Mutations in a minibinder against a bacterial DUF1566 domain-containing protein

Target sequence: MKSTLTSVRWILSTCAVLLSTSAIADIPPAANECVSNLVETTPSADFTALEGGEVVRHEPTGLEWRRCAEGMSWTGTGCTGSANTWIWQAALRHADAVSGWRLPSISELRTIVERCRTGPAINQQVFPDTPSPSFWSSSPSAERADLAWGVNFHNGSDLWLSKSHPFRVRLVRDGQ

Starting binder, 78 residues: DDPDSPKSFIFEILDSAGNPEALRRAIRRLKRAAEAGKVEAQAYSDDSGENILSVIDPSGRERPVVITDAVFDALLAA

Structure prediction before any mutation:
């Protein structure tokens, strides 16, 4: 793949330097492989498939997750289609409309980030075909009314998202 | 409030996004603080189309935010 990331990075004593993340520094390990010496934080063994595989239970948290991002369809082995995006209030309304499911809090969403991987920072055997761009949480920013928390699954970072801009959704529910 | 905190830089940029002259001033302030070692700043975009601005203080506290194409282009031009 000829992906070249466009970036700028400013650090001490450095003029504006455009950093490309493509060649050496930006060739990540293969999907689902850990960066060296890191331990998986969401190993496949921690998940139990439910409802024909459409739902997984994360045993350490007791939370149950829809396997596909909202807008995609479970095939029995993966997810097809494109993930939908919503502005924040619409994401909350969508989640409310799916009986028994809800938008995860930021602390819940963090629990499915795979810290040993990037692009996407999620266990793709458990959550196949997960888009790398940001996903909403139900947690508003305490700092500004126009922001809410989400996770960028490219690198697994929590970040502020504008409530007026559309992002992806994965639904969660309490376990039985 | 510390004017050199990561959130102060981010909020100034977000508040300035609709005014090109104010945005340029906000970006210059961030760049100078980074050159002085008060913060690190990075902005990047990838094939998925999201643009991220991240400001990191010396304690390692990071404040990333998704930004518009217009703000990202302004950061690249600086």
């Amino acid at each position: 793949m000829k992906s070249t990331l466009t970036s700028v990075r400013w650090i001490l004593s450095t003029c504006a330097v455009l950093l490309s993340t493509s060649a050496i520094a930006d060739i990540p390990p293969a999907a689902n492989e850990c960066v060296s010496n890191l331990v998986e934080t969401t190993p496949s063994a921690d998940f139990t498939a439910l409802e024909g595989g459409e739902v997984v239970r994360h045993e350490p948290t007791g939370l149950e997750w829809r396997r596909c991002a909202e807008g995609m369809s479970w095939t029995g082995t993966g997810c097809t289609g494109s993930a939908n995006t919503w502005i924040w209030q619409a994401a909350l309304r969508h989640a409310d409309a799916v009986s028994g499911w809800r938008l995860p809090s930021i602390s819940e969403l963090r629990t499915i980030v795979e810290r040993c991987r990037t692009g996407p920072a999620i266990n793709q055997q458990v959550f196949p075909d997960t888009p790398s761009p940001s996903f909403w949480s139900s947690s508003p920013s305490a700092e500004r009314a126009d922001l809410a928390w989400g996770v960028n699954f490219h690198n697994g970072s929590d970040l502020w998202l504008s409530k007026s801009h559309p992002f992806r959704v994965r639904l969660v529910r309490d376990g039985q | 409030d510390d004017p050199d905190s990561p959130k102060s830089f981010i909020f100034e940029i977000l508040d300035s996004a609709g005014n090109p002259e104010a945005l340029r001033r906000a970006i210059r302030r961030l760049k100078r603080a980074a050159e002085a070692g008060k913060v690190e700043a990075q902005a990047y975009s990838d094939d998925s189309g999201e643009n991220i601005l991240s400001v990191i203080d010396p304690s390692g506290r990071e404040r990333p935010v998704v930004i518009t194409d217009a703000v990202f282009d302004a950061l690249l031009a600086a």

The site had two parts. Near the target's N-terminus, the stretch from Thr6 to Trp10 paired with the binder's first strand, and binder helices 2 and 3 gathered around Trp10. Further along the target, Trp160 made backbone hydrogen bonds with the binder's third strand, while Glu143 and Arg144 faced helix 1, and Pro133, Ser134 and Phe167 met strand 2.

All structures and outcomes here were computed, and none came from a binding assay. Each mutant was built on and compared with the template, meaning the best design up to that point.

Mutant 1. Tyrosine in place of Leu14, in binder helix 1, was expected to reduce affinity sharply. The leucine had only grazed target Arg144 and Leu147, yet with tyrosine the complex could not be modelled with confidence. A large, rigid ring may not have fitted where the helix approached the target. The template was unchanged.

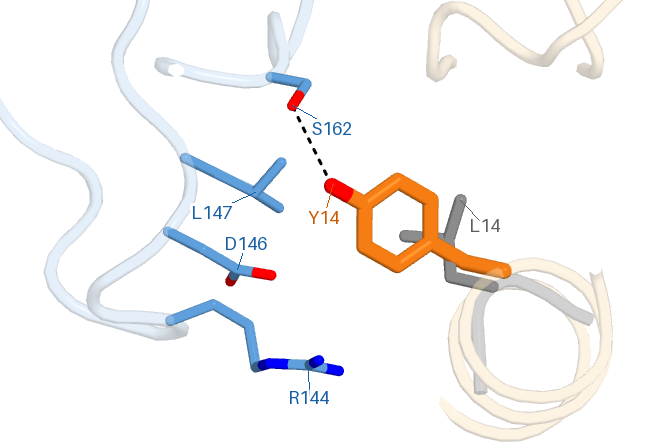
Tyrosine in place of Leu14 near target Arg144, Asp146, Leu147 and Ser162, with the old side chain gray, the new one orange and target residues blue. Only one of the repeated predictions is pictured each time, with dashes for its possible hydrogen bonds; only those that persist from model to model count as bonds in the text.

Mutant 2. Methionine in place of Val65, in binder strand 3, outperformed the template in silico. Both side chains lay against target Trp160, but new contacts appeared on helix 1, where binder Ile10 reached Trp160 and Leu14 settled against target Leu147. The longer, flexible methionine probably helped knit these nonpolar groups into one cluster. This mutant became the template.

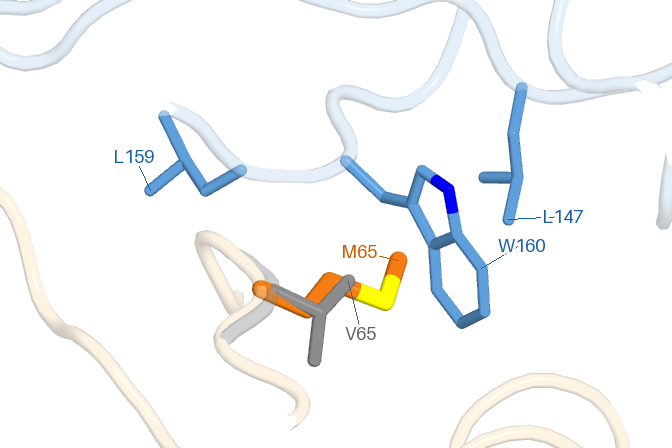
Methionine in place of Val65, with target Leu147, Leu159 and Trp160.

Mutant 3. Aspartate in place of Glu50 in strand 2, together with arginine in place of Leu76 in helix 3, underperformed badly in silico. No reliable binding pose emerged. Glu50 had rested on target Pro133, Ser134 and Phe167, hydrogen-bonded to the backbone and side chain of Ser134, and formed a salt bridge with Arg168. Leu76 had covered target Val8. The shorter aspartate may have fallen short of its partners, or arginine may have brought charge into a nonpolar contact; the two effects could not be separated. Neither mutation was kept.

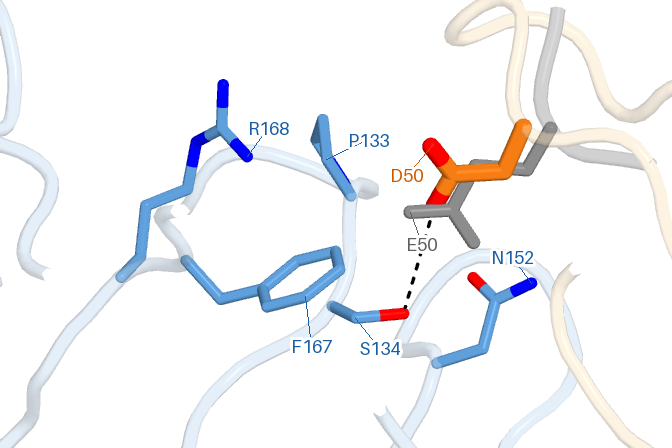
Aspartate in place of Glu50, with target Pro133, Ser134, Asn152, Phe167 and Arg168.

Mutant 4. With valine in place of Ala43, in binder strand 1, a large drop in affinity was expected. The alanine's backbone hydrogen bond to target Val8 disappeared, as did the one between binder Ala34 and target Leu12. Valine ordinarily suits a strand, so the likelier problem was extra bulk that kept the two backbones from lining up. Alanine was retained.

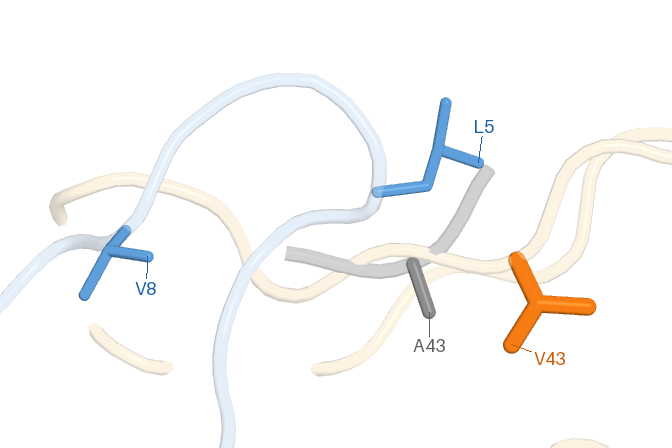
Valine in place of Ala43, with target Leu5 and Val8.

Mutant 5. Phenylalanine in place of Leu30 in helix 2 and glutamate in place of Asp46 in strand 1 left predicted affinity about the same. Glu46 preserved the hydrogen bond to target Asn152 and added contact with His154, whereas Phe30 lacked the leucine's contact with Trp10. The pose shifted, separating binder Ile27 and Ala34 from Trp10 and binder Ile10 from Trp160. The contacts did not readily explain why so many losses cost so little. The template stayed as it was.

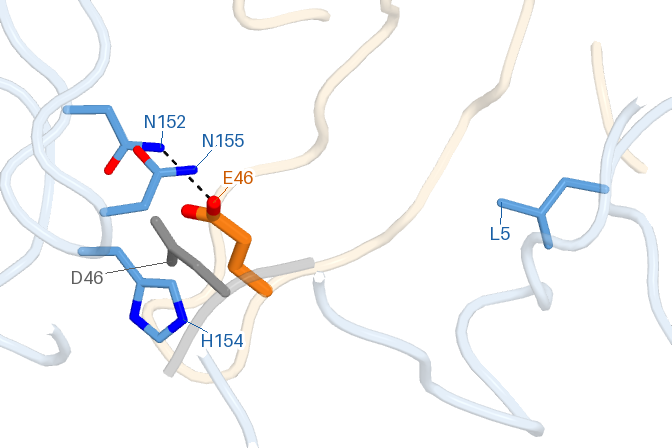
Glutamate in place of Asp46, with target Leu5, Asn152, His154 and Asn155.

Mutant 6. Methionine in place of both Ala41 in strand 1 and Arg63 in strand 3 underperformed in silico. Met63 still touched target Trp160, as the arginine had, but Met41 lost both the backbone hydrogen bond and the packing with Trp10. The binder moved, taking its Ile27 and Leu30 off Trp10 and its Ile10 off Trp160. A long side chain at position 41 may have crowded Trp10, though it was not tested alone. The pair was dropped.

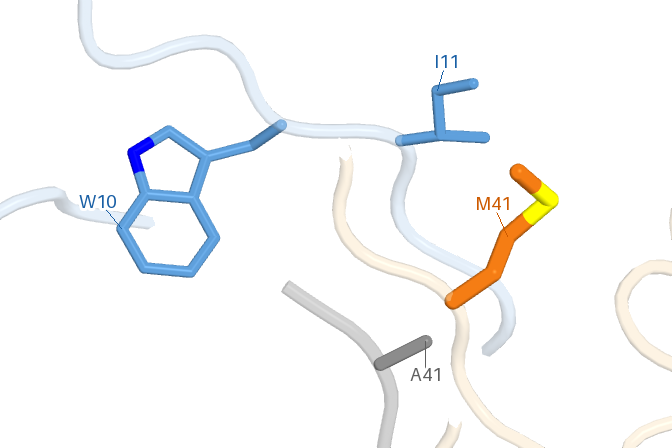
Methionine in place of Ala41, with target Trp10 and Ile11.

Mutant 7. Methionine in place of Ala34, in binder helix 2, was expected to reduce affinity. It kept contact with target Trp10 but gave up the backbone hydrogen bond to Leu12. Binder Ile27 also lost Trp10, Glu40 lost target Ile11, and Ala41 lost its backbone bond to Trp10. The small alanine had apparently let the target strand lie close to the helix, and it remained in the template.

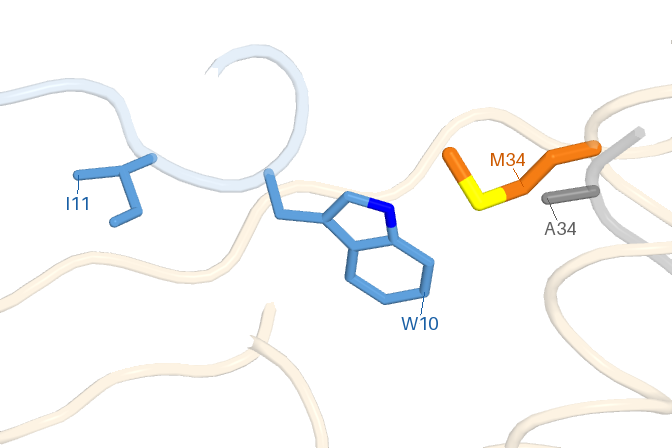
Methionine in place of Ala34, with target Trp10 and Ile11.

Mutant 8. Arginine in place of Ala43, combined with leucine in place of Ala78 at the binder's C-terminus, underperformed by a wide margin in silico. The backbone bond from position 43 to target Val8 and the contact from position 78 to Trp10 both vanished. In the shifted pose, binder Ile27, Leu30 and Lys31 also left Trp10. This agreed with limited room at position 43, although Leu78 may have contributed. Both mutations were discarded.

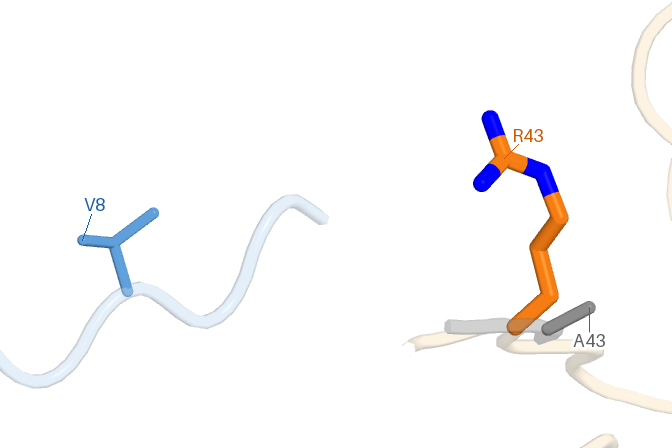
Arginine in place of Ala43, with target Val8.

Mutant 9. For leucine in place of Ala43 with tyrosine in place of Leu75, in helix 3, the expectation was reduced affinity. Leu43 lacked the backbone bond to target Val8, and Tyr75 lacked the contact with Trp10. The pose moved, again pulling binder Ile27, Leu30 and Lys31 away from Trp10. Branched, charged and longer nonpolar replacements for Ala43 had now all lost the same bond, which pointed to size, but the tyrosine's share of the outcome was unknown. The template did not change.

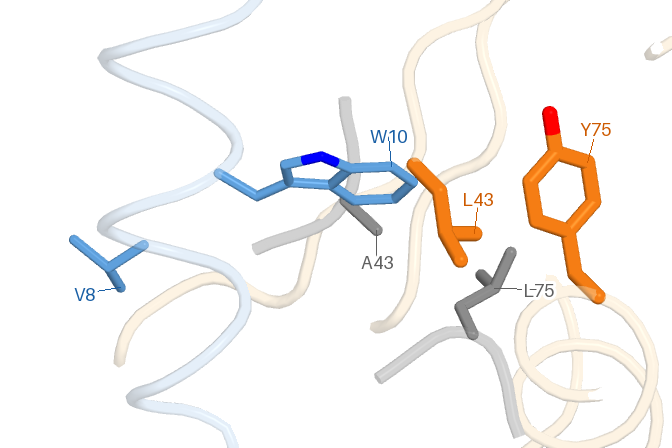
Leucine in place of Ala43 and tyrosine in place of Leu75, with target Val8 and Trp10.

Mutant 10. Valine in place of Ala41 and lysine in place of Tyr44, both in strand 1, were together expected to enhance affinity. The local contacts did not show why. Val41 only brushed target Trp10 and Ile11, where alanine had been hydrogen-bonded to Trp10, and Lys44 did not maintain the tyrosine's contact with Ser7. The gains lay in strand 2, where binder Ile52 met target Asn152 and Leu159, perhaps through a subtle reseating. Neither mutation could be credited alone, and both entered the template.

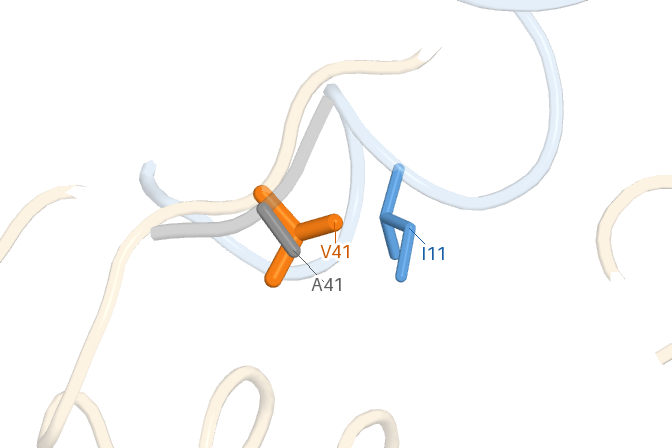
Valine in place of Ala41, with target Ile11 and the old binder laid onto the new pose.

Mutant 11. Alanine in place of Leu14 greatly underperformed the template in silico. The leucine's packing against target Leu147 gave way to a faint contact with Arg144, and added contact between binder Lys7 and target Glu143 did not compensate. Taken with the tyrosine result, this suggested a space that needed filling but had little room to spare. Leucine stayed.

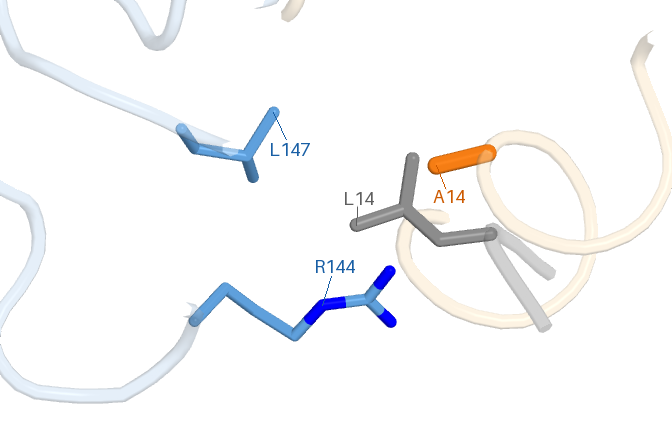
Alanine in place of Leu14, with target Arg144 and Leu147.

Mutant 12. Tyrosine in place of Gly37, in the binder loop between helix 2 and strand 1, was expected to reduce affinity severely. The glycine had made no lasting contact with the target, and the tyrosine just skimmed target Leu12, so contacts offered little explanation. Glycine allows backbone angles that strain other residues, and the turn may have depended on them. The mutation was not adopted.

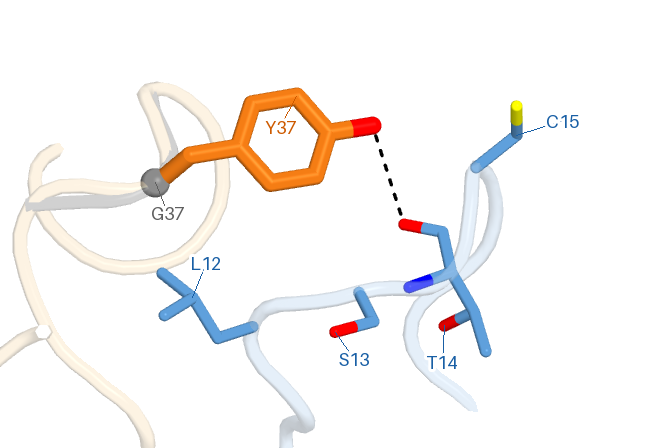
Tyrosine in place of Gly37, with target Leu12, Ser13, Thr14 and Cys15 and the old binder laid onto the new pose.

Mutant 13. With valine in place of Lys7, in helix 1, the binder underperformed in silico. Valine still touched target Trp160 but could not form the salt bridge with Glu143, and a new contact between binder Leu76 and target Thr6 did not make up the difference. Lysine probably suited this spot because it offered both a hydrocarbon stem for the ring and a charge for the glutamate. It was retained.

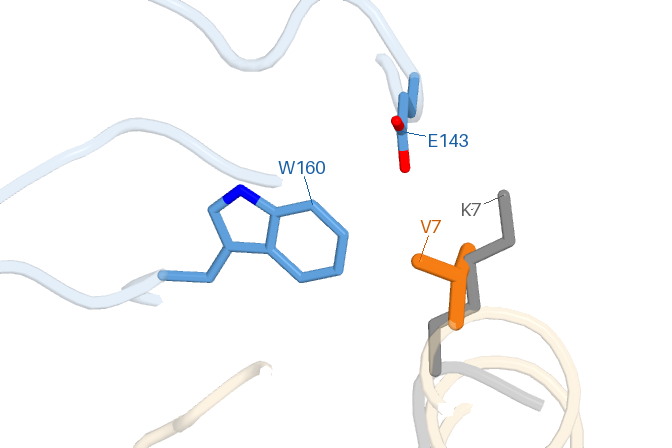
Valine in place of Lys7, with target Glu143 and Trp160.

Mutant 14. Lysine in place of Asp15, also in helix 1, brought a steep fall in expected affinity. The aspartate had formed a salt bridge with target Arg144, and the mutant could not be placed on the target with confidence. Reversing the charge presumably turned attraction into repulsion. The template kept its aspartate.

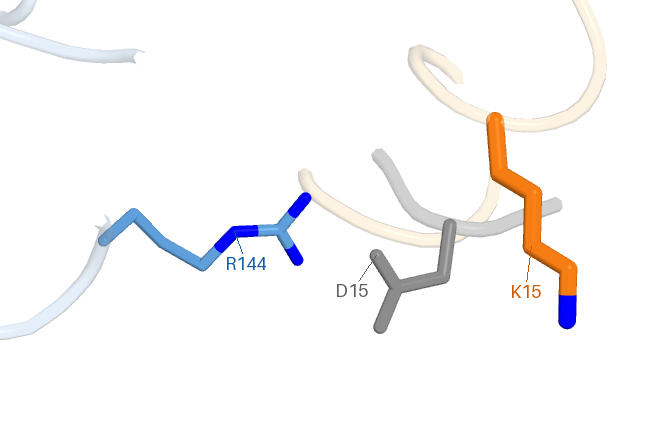
Lysine in place of Asp15, with target Arg144.

Mutant 15. Lysine in place of Pro64, in strand 3, was expected to enhance affinity greatly. It preserved the proline's contact with target Leu159 and backbone hydrogen bond with Trp160, while adding packing and a hydrogen bond with Ser157. Next door, binder Met65 gained contact with target Leu147. The lysine's reach probably helped, and removing the proline ring may also have let the strand settle more closely. This mutant became the template.

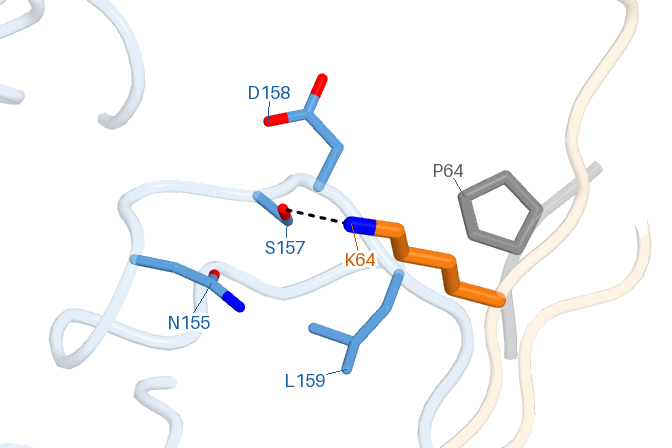
Lysine in place of Pro64, with target Asn155, Ser157, Asp158 and Leu159.

Mutant 16. Proline in place of Leu14 underperformed heavily in silico. The leucine had been nestled against target Arg144 and Leu147, and the mutant yielded no dependable pose. Like tyrosine and alanine, proline presumably failed to match the leucine's shape, and it may also have bent the helix that carried Asp15. The mutation was dropped.

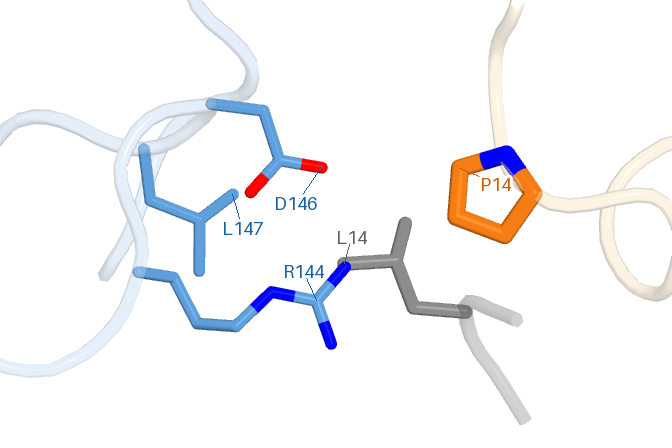
Proline in place of Leu14, with target Arg144, Asp146 and Leu147 and the mutant laid onto the earlier design's pose.

The best design overall was mutant 15, which carried Val41, Lys44, Lys64 and Met65. It far outperformed the starting binder in silico, and its interface was predicted with confidence. In this model, Val41 had regained its packing and backbone bond with target Trp10, and Lys44 touched target Ser7.

Final sequence: DDPDSPKSFIFEILDSAGNPEALRRAIRRLKRAAEAGKVEVQAKSDDSGENILSVIDPSGRERKMVITDAVFDALLAA

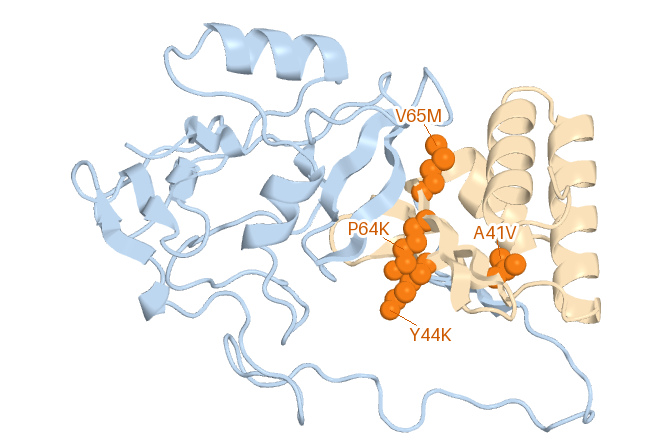
The final complex, with the target pale blue, the binder pale orange and the side chains that differ from the start as orange spheres.

The predictions favored a binder that paired backbones with both parts of the site. At the target's N-terminal strand, they favored small residues at binder positions 34 and 43, a compact one at 41, and glycine in the turn at 37. Binder Ile27, Leu30, Lys31, Leu75 and Ala78 surrounded target Trp10, although one mutant lost several contacts with that ring without a clear penalty.

Around target Trp160 and Leu147, the predictions favored leucine at 14, a flexible nonpolar methionine at 65, and a long, hydrogen-bonding lysine at 64 to reach Ser157. Helix 1 did best with complementary charges, Lys7 for target Glu143 and Asp15 for Arg144. Glu50 and Leu76 also seemed worth keeping, though they were only changed together. The changes to avoid, on these predictions, were added bulk at 34, 37 or 43, a larger, smaller or helix-breaking residue at 14, and loss or reversal of the charges at 7 and 15.